The target is a bacterial CheW-like domain-containing protein with the sequence: MWLTKPQDTQGILEERARLLARPPERKAVIGDVLEVLTFHLGTEYIGIPTEGVHEIQPLSAHRWSRIPCAPDFILGIVNLRGRIYSIMDLTVFWGLPPRPLSEKAHILLVKGGRDNGHPEMELTLLIDDLGKVCRLRLNDLSPVPLTVSPRVQAHVRGVTSDMMMVLDLDSFLSDPNIIVREGE

The starting design is a 65-residue minibinder with the sequence: HNKMKMNKEQKKLYKVLEKHAKKNGMTLIVKENFALIRNGGETYLFPTKEEFLLFLKPFVKAIKQ

In silico complex, binder last:
């Protein structure tokens, strides 16, 4: 459970303050390292590069609207500080059954991808529960199992020993199948 | 370019954090509504602006002891 109780937030922040006030005991990881933000989508445990994450918001804190005639993987749209973003359900995009919205649902504003001369793709990803930040060695990732569908495999960099699927966020954001047209 | 909006008191506290981070080789990644602090082999997530800003005062107190 990643939920902090509101009454205990100050205590957690004070402990973190003490940890960060001291010089680090040790020790840097050597080699190619990827930093990921983790989360759950149903039974799946996912990590995405923190570099691509620009906002983290509880879904419940925002009004969002369904869009008639949008692709089925688009839950709707949300206004984040004056800009409109689509809300994408990655499990539906991957061809998995829809699921009820989690009470702990968050949206992650992600940016990245696209080819030369085109602006980055920007959208929000619907997640069931916010995880943590981990640092991973790229050499520790295993190949995606062959039993995973091609749609999932196309944008998964690898899998950790605890079964976290590490998404290649730029590859995913460059996929032409996620483009949502603004009325052409 | 710190994109997180702060009042004058919060900016003073943040500058203390910035100085400490530079001295100790910490990396601060401060986005508009969340922040990360890399320290050694660990990264600490502040998933909301409120959590990050509320952390600043205890942090400044902790480095003074």
């Amino acid at each position: 459970m990643w939920l902090t109780k509101p009454q205990d937030t100050q205590g957690i922040l004070e402990e973190r303050a003490r940890l960060l006030a001291r010089p680090p005991e040790r020790k840097a990881v050597i080699g190619d390292v990827l930093e990921v933000l983790t989360f759950h989508l149903g039974t799946e445990y996912i990590g995405i590069p923190t570099e691509g994450v620009h906002e983290i918001q509880p879904l419940s804190a925002h009004r969002w609207s369904r869009i008639p005639c949008a692709p089925d993987f688009i839950l709707g749209i949300v206004n984040l500080r004056g800009r409109i973003y689509s809300i994408m359900d990655l499990t539906v995009f991957w061809g998995l059954p829809p699921r009820p919205l989690s009470e702990k649902a968050h949206i992650l504003l992600v940016k990245g991808g696209r080819d030369n001369g085109h602006p980055e793709m920007e959208l929000t990803l619907l997640i069931d529960d916010l995880g943590k930040v981990c640092r991973l060695r790229l050499n520790d990732l295993s190949p995606v199992p062959l039993t995973v569908s091609p749609r999932v495999q196309a944008h998964v960099r690898g899998v950790t020993s605890d079964m976290m699927m590490v998404l290649d966020l730029d590859s995913f954001l460059s996929d032409p199948n996620i483009i949502v047209r603004e009325g052409e | 370019h710190n994109k997180m909006k702060m009042n004058k008191e919060q900016k003073k506290l943040y500058k203390v954090l910035e100085k400490h981070a530079k001295k100790n080789g910490m990396t601060l990644i401060v986005k508009e509504n969340f922040a990360l602090i890399r320290n050694g082999g660990e990264t600490y997530l502040f998933p909301t602006k409120e959590e990050f800003l509320l952390f600043l005062k205890p942090f400044v107190k902790a480095i003074k002891q």

The site combines a target helix, bearing L13, R16, L20 and A21, with strand and loop residues that include E35, V53 to I56, L130 and V133. The binder meets it mainly through its second and third strands, the loop preceding them and its second helix. All structures and changes in binding described here are computed, not measured.

## Candidate 1: K31->S

Against the starting design, K31->S likely loses on predicted binding by a wide margin. Binder K31 sits in a loop and hydrogen-bonds to the backbone of target V53. With serine, no reliable complex is modelled. Lysine's reach or charge may matter, though one hydrogen bond hardly explains so large an effect.

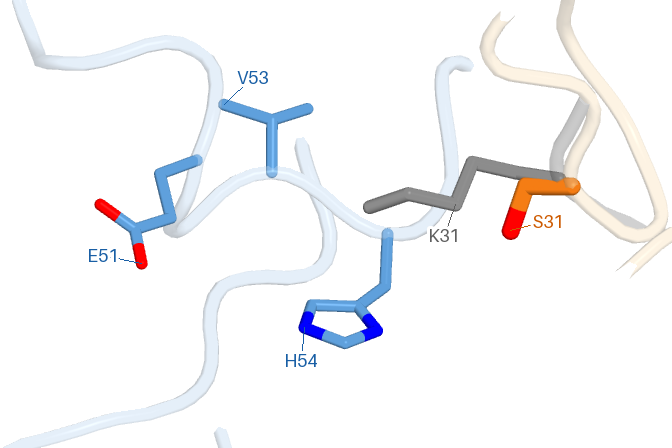
K31->S overlaid on the earlier pose, with the old side chain gray, the new one orange and target E51, V53 and H54 blue. Dashes in these pictures mark polar contacts in a single prediction; a bond that most other predictions lack is treated as absent in the text.

## Candidate 2: N33->D

Introduced into the binder, N33->D severely compromises predicted affinity. This loop asparagine only grazes target E55, Q57 and R81, and the aspartate variant cannot be placed with confidence. Since the two side chains are similar in shape, a new negative charge near target E55 is a plausible cause.

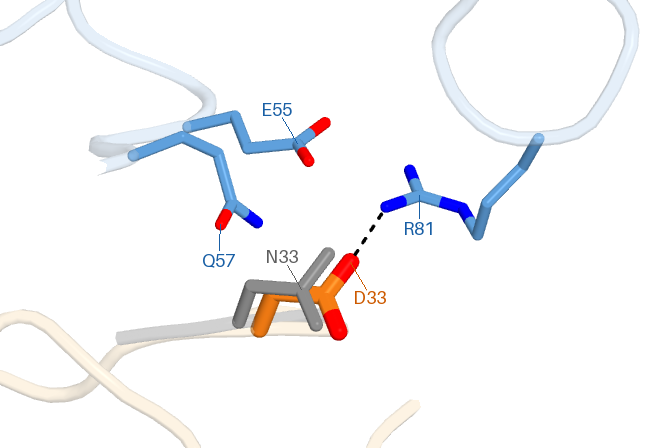
N33->D beside target E55, Q57 and R81.

## Candidate 3: H20->F

The swap H20->F is probably neutral for predicted binding. In the binder's first helix, histidine hydrogen-bonds to the backbone of target L20 and rests against A21. Phenylalanine keeps only the A21 contact, suggesting that the hydrogen bond is dispensable. Histidine is retained.

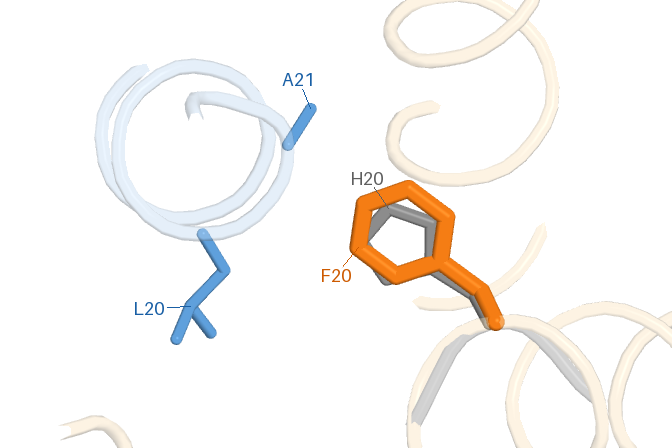
H20->F beside target L20 and A21.

## Candidate 4: L45->M

Compared with the best design so far, still the starting one, L45->M likely loses on modelled binding. Binder L45, in the third strand, packs against target V133 while its backbone hydrogen-bonds to R16. Methionine keeps both interactions and also reaches target L37, L130 and K132. The added contacts do not explain the loss; a flexible, unbranched chain may simply fit less well.

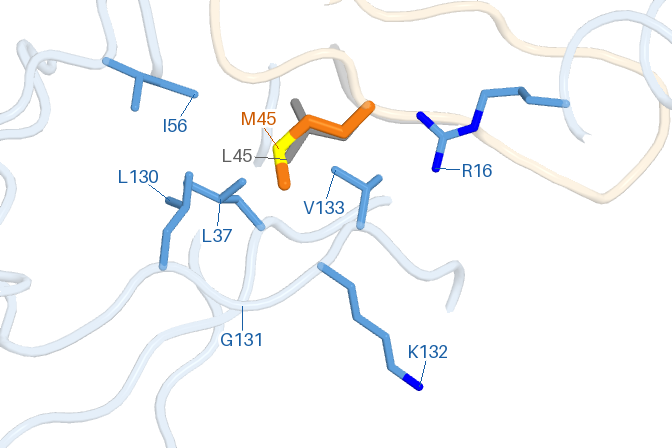
L45->M among target R16, L37, L130, K132 and V133.

## Candidate 5: N39->Y

Introducing N39->Y improves predicted affinity. In the binder's second strand, asparagine lies against target L20 and P24. Tyrosine keeps these contacts, adds packing against target R22 and hydrogen-bonds to its backbone. A broad ring with a polar tip appears well suited to the loop that follows the target helix. The swap is carried forward.

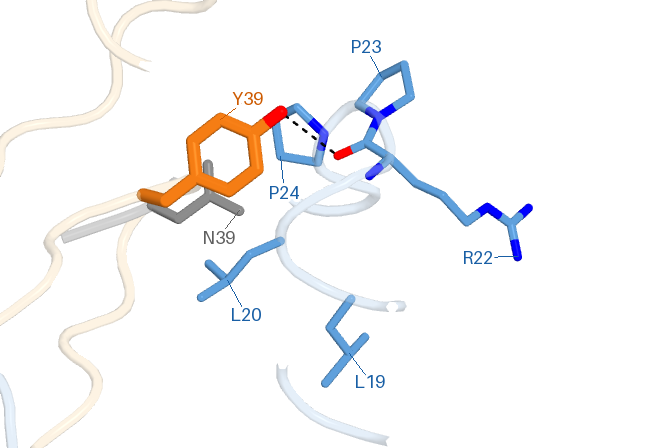
N39->Y beside target L20, R22 and P24.

## Candidate 6: L45->T

The swap L45->T is predicted to make a far worse binder. Leucine's contacts with target V133 and R16 give way to a complex with no dependable arrangement. Threonine generally suits strands, but it is probably too short and polar for this nonpolar patch.

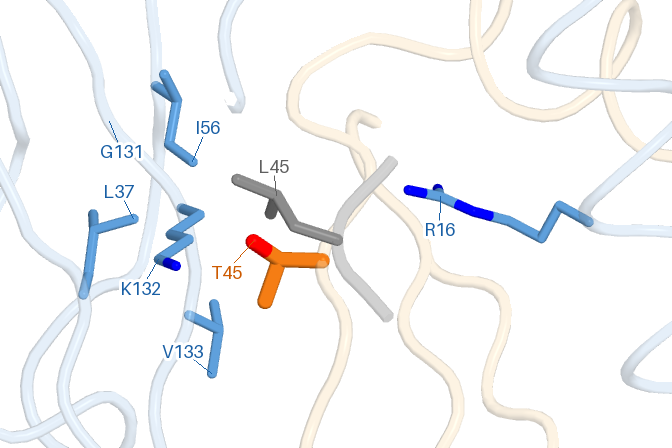
L45->T overlaid on the earlier pose, near target R16, L37 and V133.

## Candidate 7: T43->R

Against the best design so far, T43->R likely loses heavily on computed binding. Binder T43, in the third strand, hydrogen-bonds to target E35 and packs against both E35 and V133. With arginine, the binder's placement becomes uncertain. Arginine could in principle pair with E35, but it may be too long for a space that suits a compact hydroxyl-bearing residue.

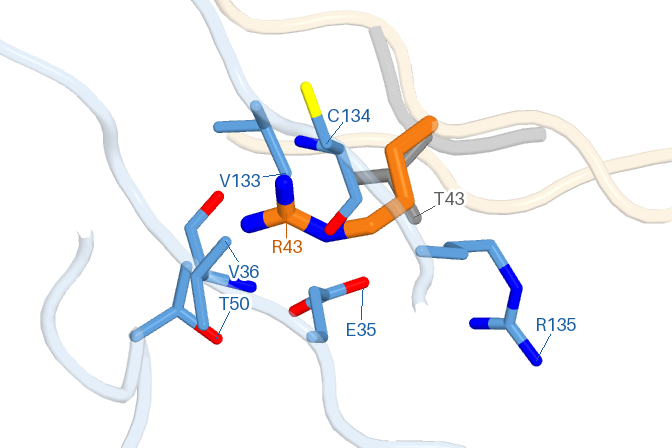
T43->R overlaid on the earlier pose, near target E35, V133 and R135.

## Candidate 8: K31->L

Placed in the binder, K31->L sharply reduces expected affinity. In the current design, this loop lysine only brushes target V53 and H54, yet leucine leaves no trustworthy complex. The contacts do not account for this. As serine fares similarly, lysine's charge or its influence on the loop may be what counts.

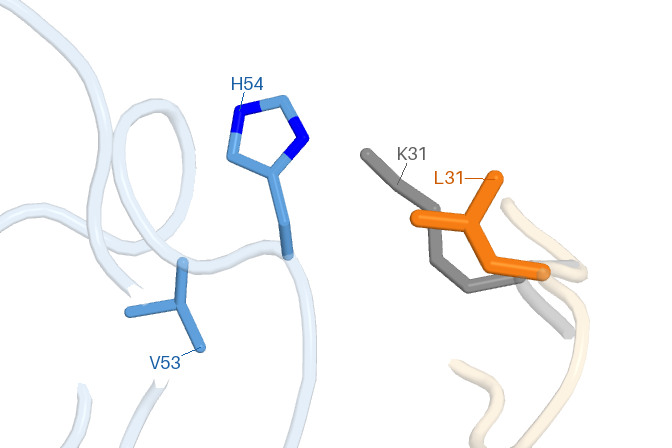
K31->L overlaid on the earlier pose, near target V53 and H54.

## Candidate 9: G41->D

The swap G41->D is predicted to yield a better binder. The loop glycine makes a backbone hydrogen bond to target R135. Aspartate instead engages target R26 through packing, a salt bridge and a hydrogen bond between backbones, while binder K31 regains its bond to target V53. Charge pairing with R26 plausibly contributes to the gain. D41 is carried forward with Y39.

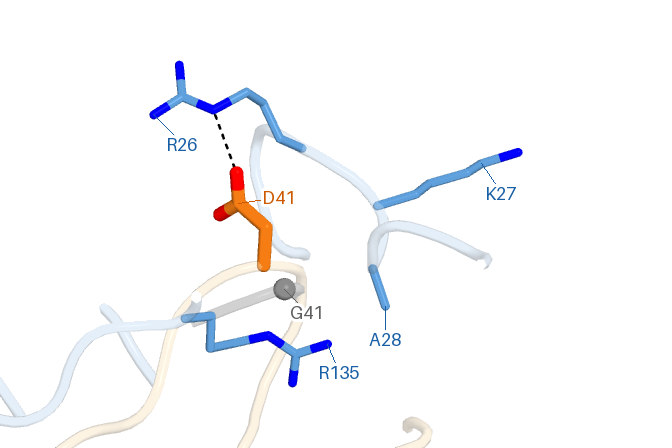
G41->D beside target R26, K27 and R135.

## Candidate 10: E42->Y

Against the best design so far, E42->Y likely ties on predicted binding. Glutamate, in the binder's third strand, scarcely reaches target R26 and R135, and tyrosine only skims R135. Elsewhere, binder N24 and M26 gain packing against target P23, and binder R38 against R135, while binder Y39 loses its contacts with L20 and R22. These changes may offset one another, and position 42 itself seems peripheral. E42 stays.

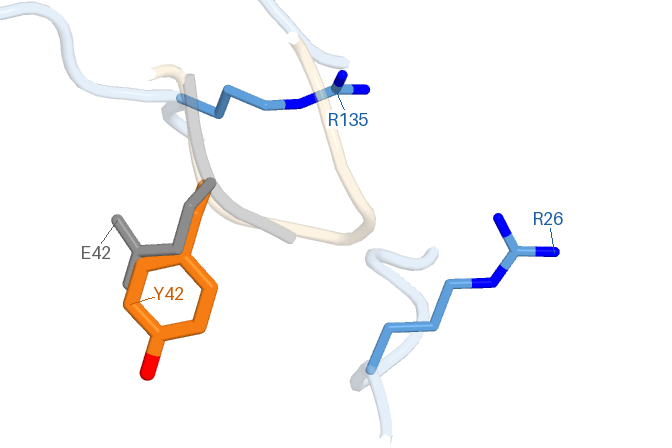
E42->Y beside target R26 and R135.

## Candidate 11: Y39->P

Introduced into the binder, Y39->P greatly compromises modelled affinity. Tyrosine lies across target L20, R22, P23 and P24 and hydrogen-bonds to the R22 backbone, whereas the proline variant has no well-defined placement. Proline removes the aromatic ring and the backbone NH, so it probably disturbs both the contact and the second strand.

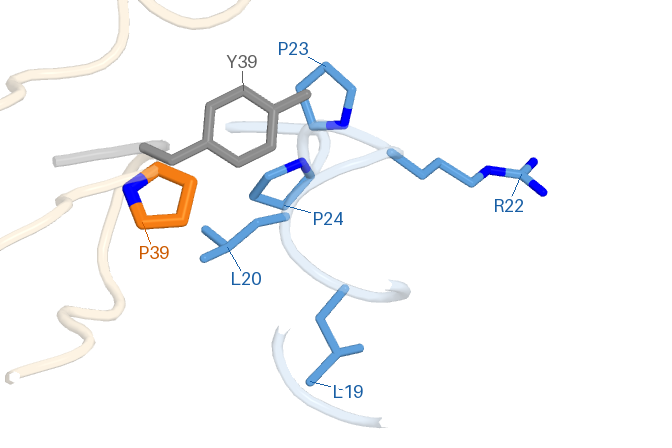
Y39->P beside target L20, R22, P23 and P24.

## Candidate 12: Y39->M

The swap Y39->M is expected to make a worse binder. Methionine still touches target L20 and P24 but gives up tyrosine's contacts with R22 and P23. Binder D41 also loses its packing and backbone hydrogen bond with target R26, although binder Y44 gains target L19. Nonpolar bulk alone seems insufficient to hold this target loop as tyrosine does.

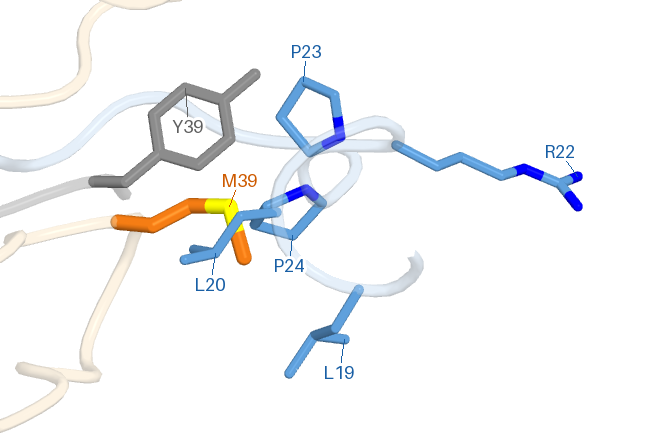
Y39->M beside target L20, R22, P23 and P24.

## Candidate 13: P47->D

Relative to the best design so far, P47->D likely loses on computed binding. Proline, in the loop after the binder's third strand, rests on target L130. Aspartate instead makes a backbone hydrogen bond to target Q57, and the binder shifts. Binder N24 now meets target P24, and binder I29 meets T50 and V133, but binder E32 loses its salt bridge to R81 and binder L36 leaves T50. A rigid, nonpolar residue may be better at holding the original alignment.

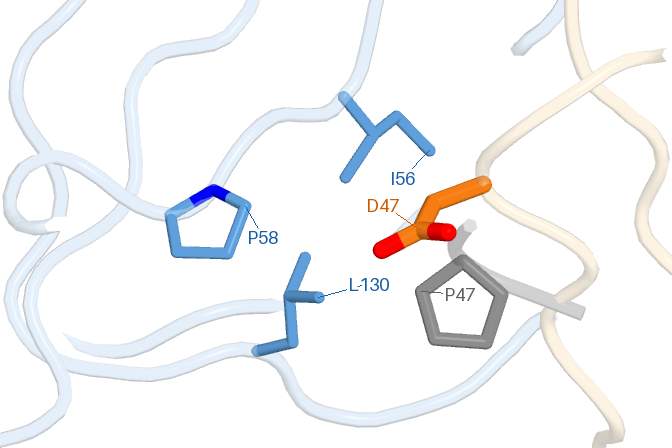
P47->D beside target I56, P58 and L130.

## Candidate 14: F55->P

With F55->P in the binder, predicted affinity falls steeply. Phenylalanine, in the second helix, covers target R16, A17 and L20, while proline reaches only L13 and R16. Binder M26 and Y44 also lose target L20, and Y44 loses R16. Removal of the ring and distortion of the helix could both contribute.

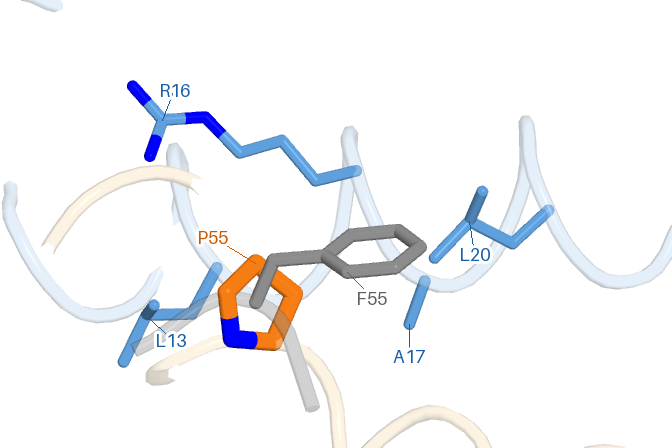
F55->P beside target L13, R16, A17 and L20.

## Candidate 15: R38->K

The swap R38->K is predicted to give a weaker binder. Arginine, in the second strand, packs against target E35 and forms a salt bridge with it. Lysine makes only glancing contact with E35 and R135, and new packing of binder L45 against target L130 does not compensate. Because charge is unchanged, arginine's longer reach and broad guanidinium group probably matter.

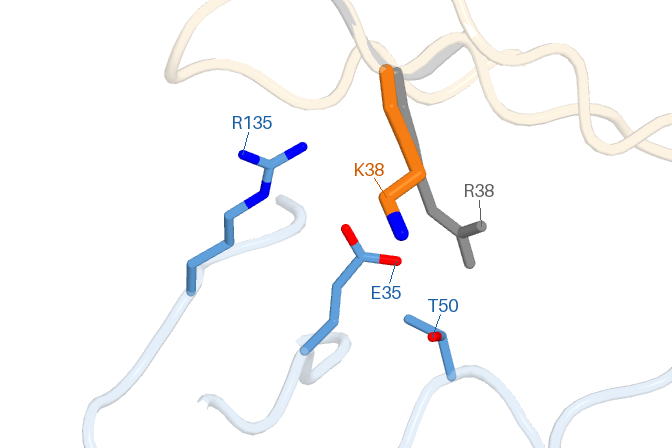
R38->K beside target E35, T50 and R135.

## Candidate 16: P58->L

Against the best design so far, P58->L likely wins on predicted binding by a wide margin. Proline, in the binder's second helix, contacts target E14, and leucine extends this packing to L13. Binder H20 gains a hydrogen bond to the target A21 backbone, and binder N24 and M26 meet P23, while binder Y39 releases L20 and R22. Leucine may both cover nonpolar surface and allow a more regular helix. L58 is carried forward with Y39 and D41.

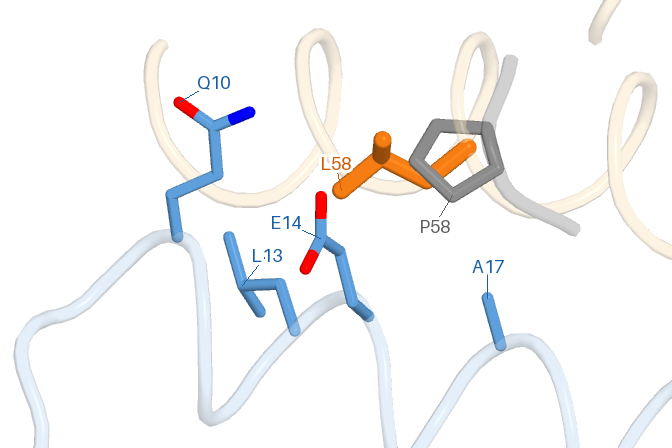
P58->L beside target Q10, L13, E14 and A17.

## Candidate 17: L45->P

Introduced into the binder, L45->P badly compromises expected affinity. The backbone hydrogen bond to target R16 survives, but packing moves from target V133 to W2. Binder P47 likewise trades target L130 for W2, and binder E32 loses its packing against R81. New hydrogen bonds from binder K31 and G40 to target T50 and R135, respectively, do not make up for this. Proline probably strains the strand as well as removing leucine's fit.

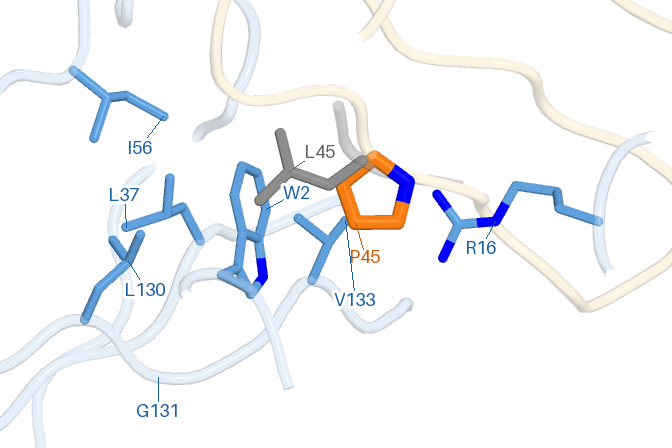
L45->P among target W2, R16, L130 and V133.

## Candidate 18: F46->L

The swap F46->L probably makes a worse binder, by prediction. Phenylalanine, in the third strand, lies against target L13 and R16, which leucine hardly reaches. Binder E51 gains contact with L13, while binder A62 loses target A17. The larger, flat ring seems necessary to span the gap to the target helix, and it is retained.

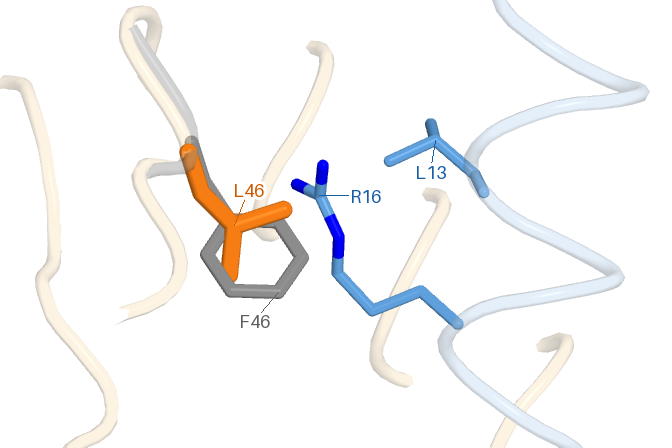
F46->L beside target L13 and R16.

## The resulting design

The best design overall carries N39->Y, G41->D and P58->L, and has the sequence: HNKMKMNKEQKKLYKVLEKHAKKNGMTLIVKENFALIRYGDETYLFPTKEEFLLFLKLFVKAIKQ

It is predicted to bind far better than the starting design, and its interface is modelled with confidence.

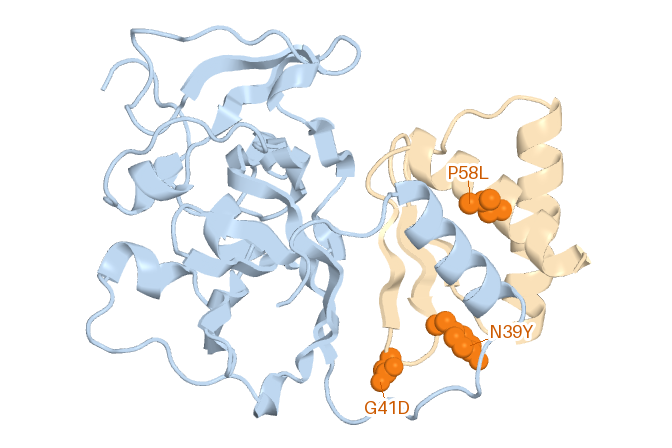
The whole final complex, with the target pale blue, the binder pale orange and the side chains that differ from the start as orange spheres.

## What the target favors

Along the target helix, the predictions favor large nonpolar binder residues: F46 against L13 and R16, F55 against R16, A17 and L20, and L58 against L13 and E14. On the target strands, fit appears to matter more than added contact. Binder position 45 prefers leucine to methionine, threonine or proline, and target E35 is best served by binder R38 and the compact T43.

Near the target loop from R22 to R26, the predictions favor tyrosine at binder position 39 and aspartate at 41. Their exact contacts are less certain: in the final complex, Y39 packs against target P23 and R26 and hydrogen-bonds to the P24 backbone, while the D41 salt bridge no longer appears. Binder positions 20 and 42 tolerate the aromatic swaps tried, without benefit.

The predictions also favor keeping binder loop residues K31, N33 and P47, however modest their contacts look. They disfavor aspartate at 33 or 47, arginine at 43, the seemingly conservative swaps R38->K and F46->L, and proline at strand positions 39 and 45 or helix position 55.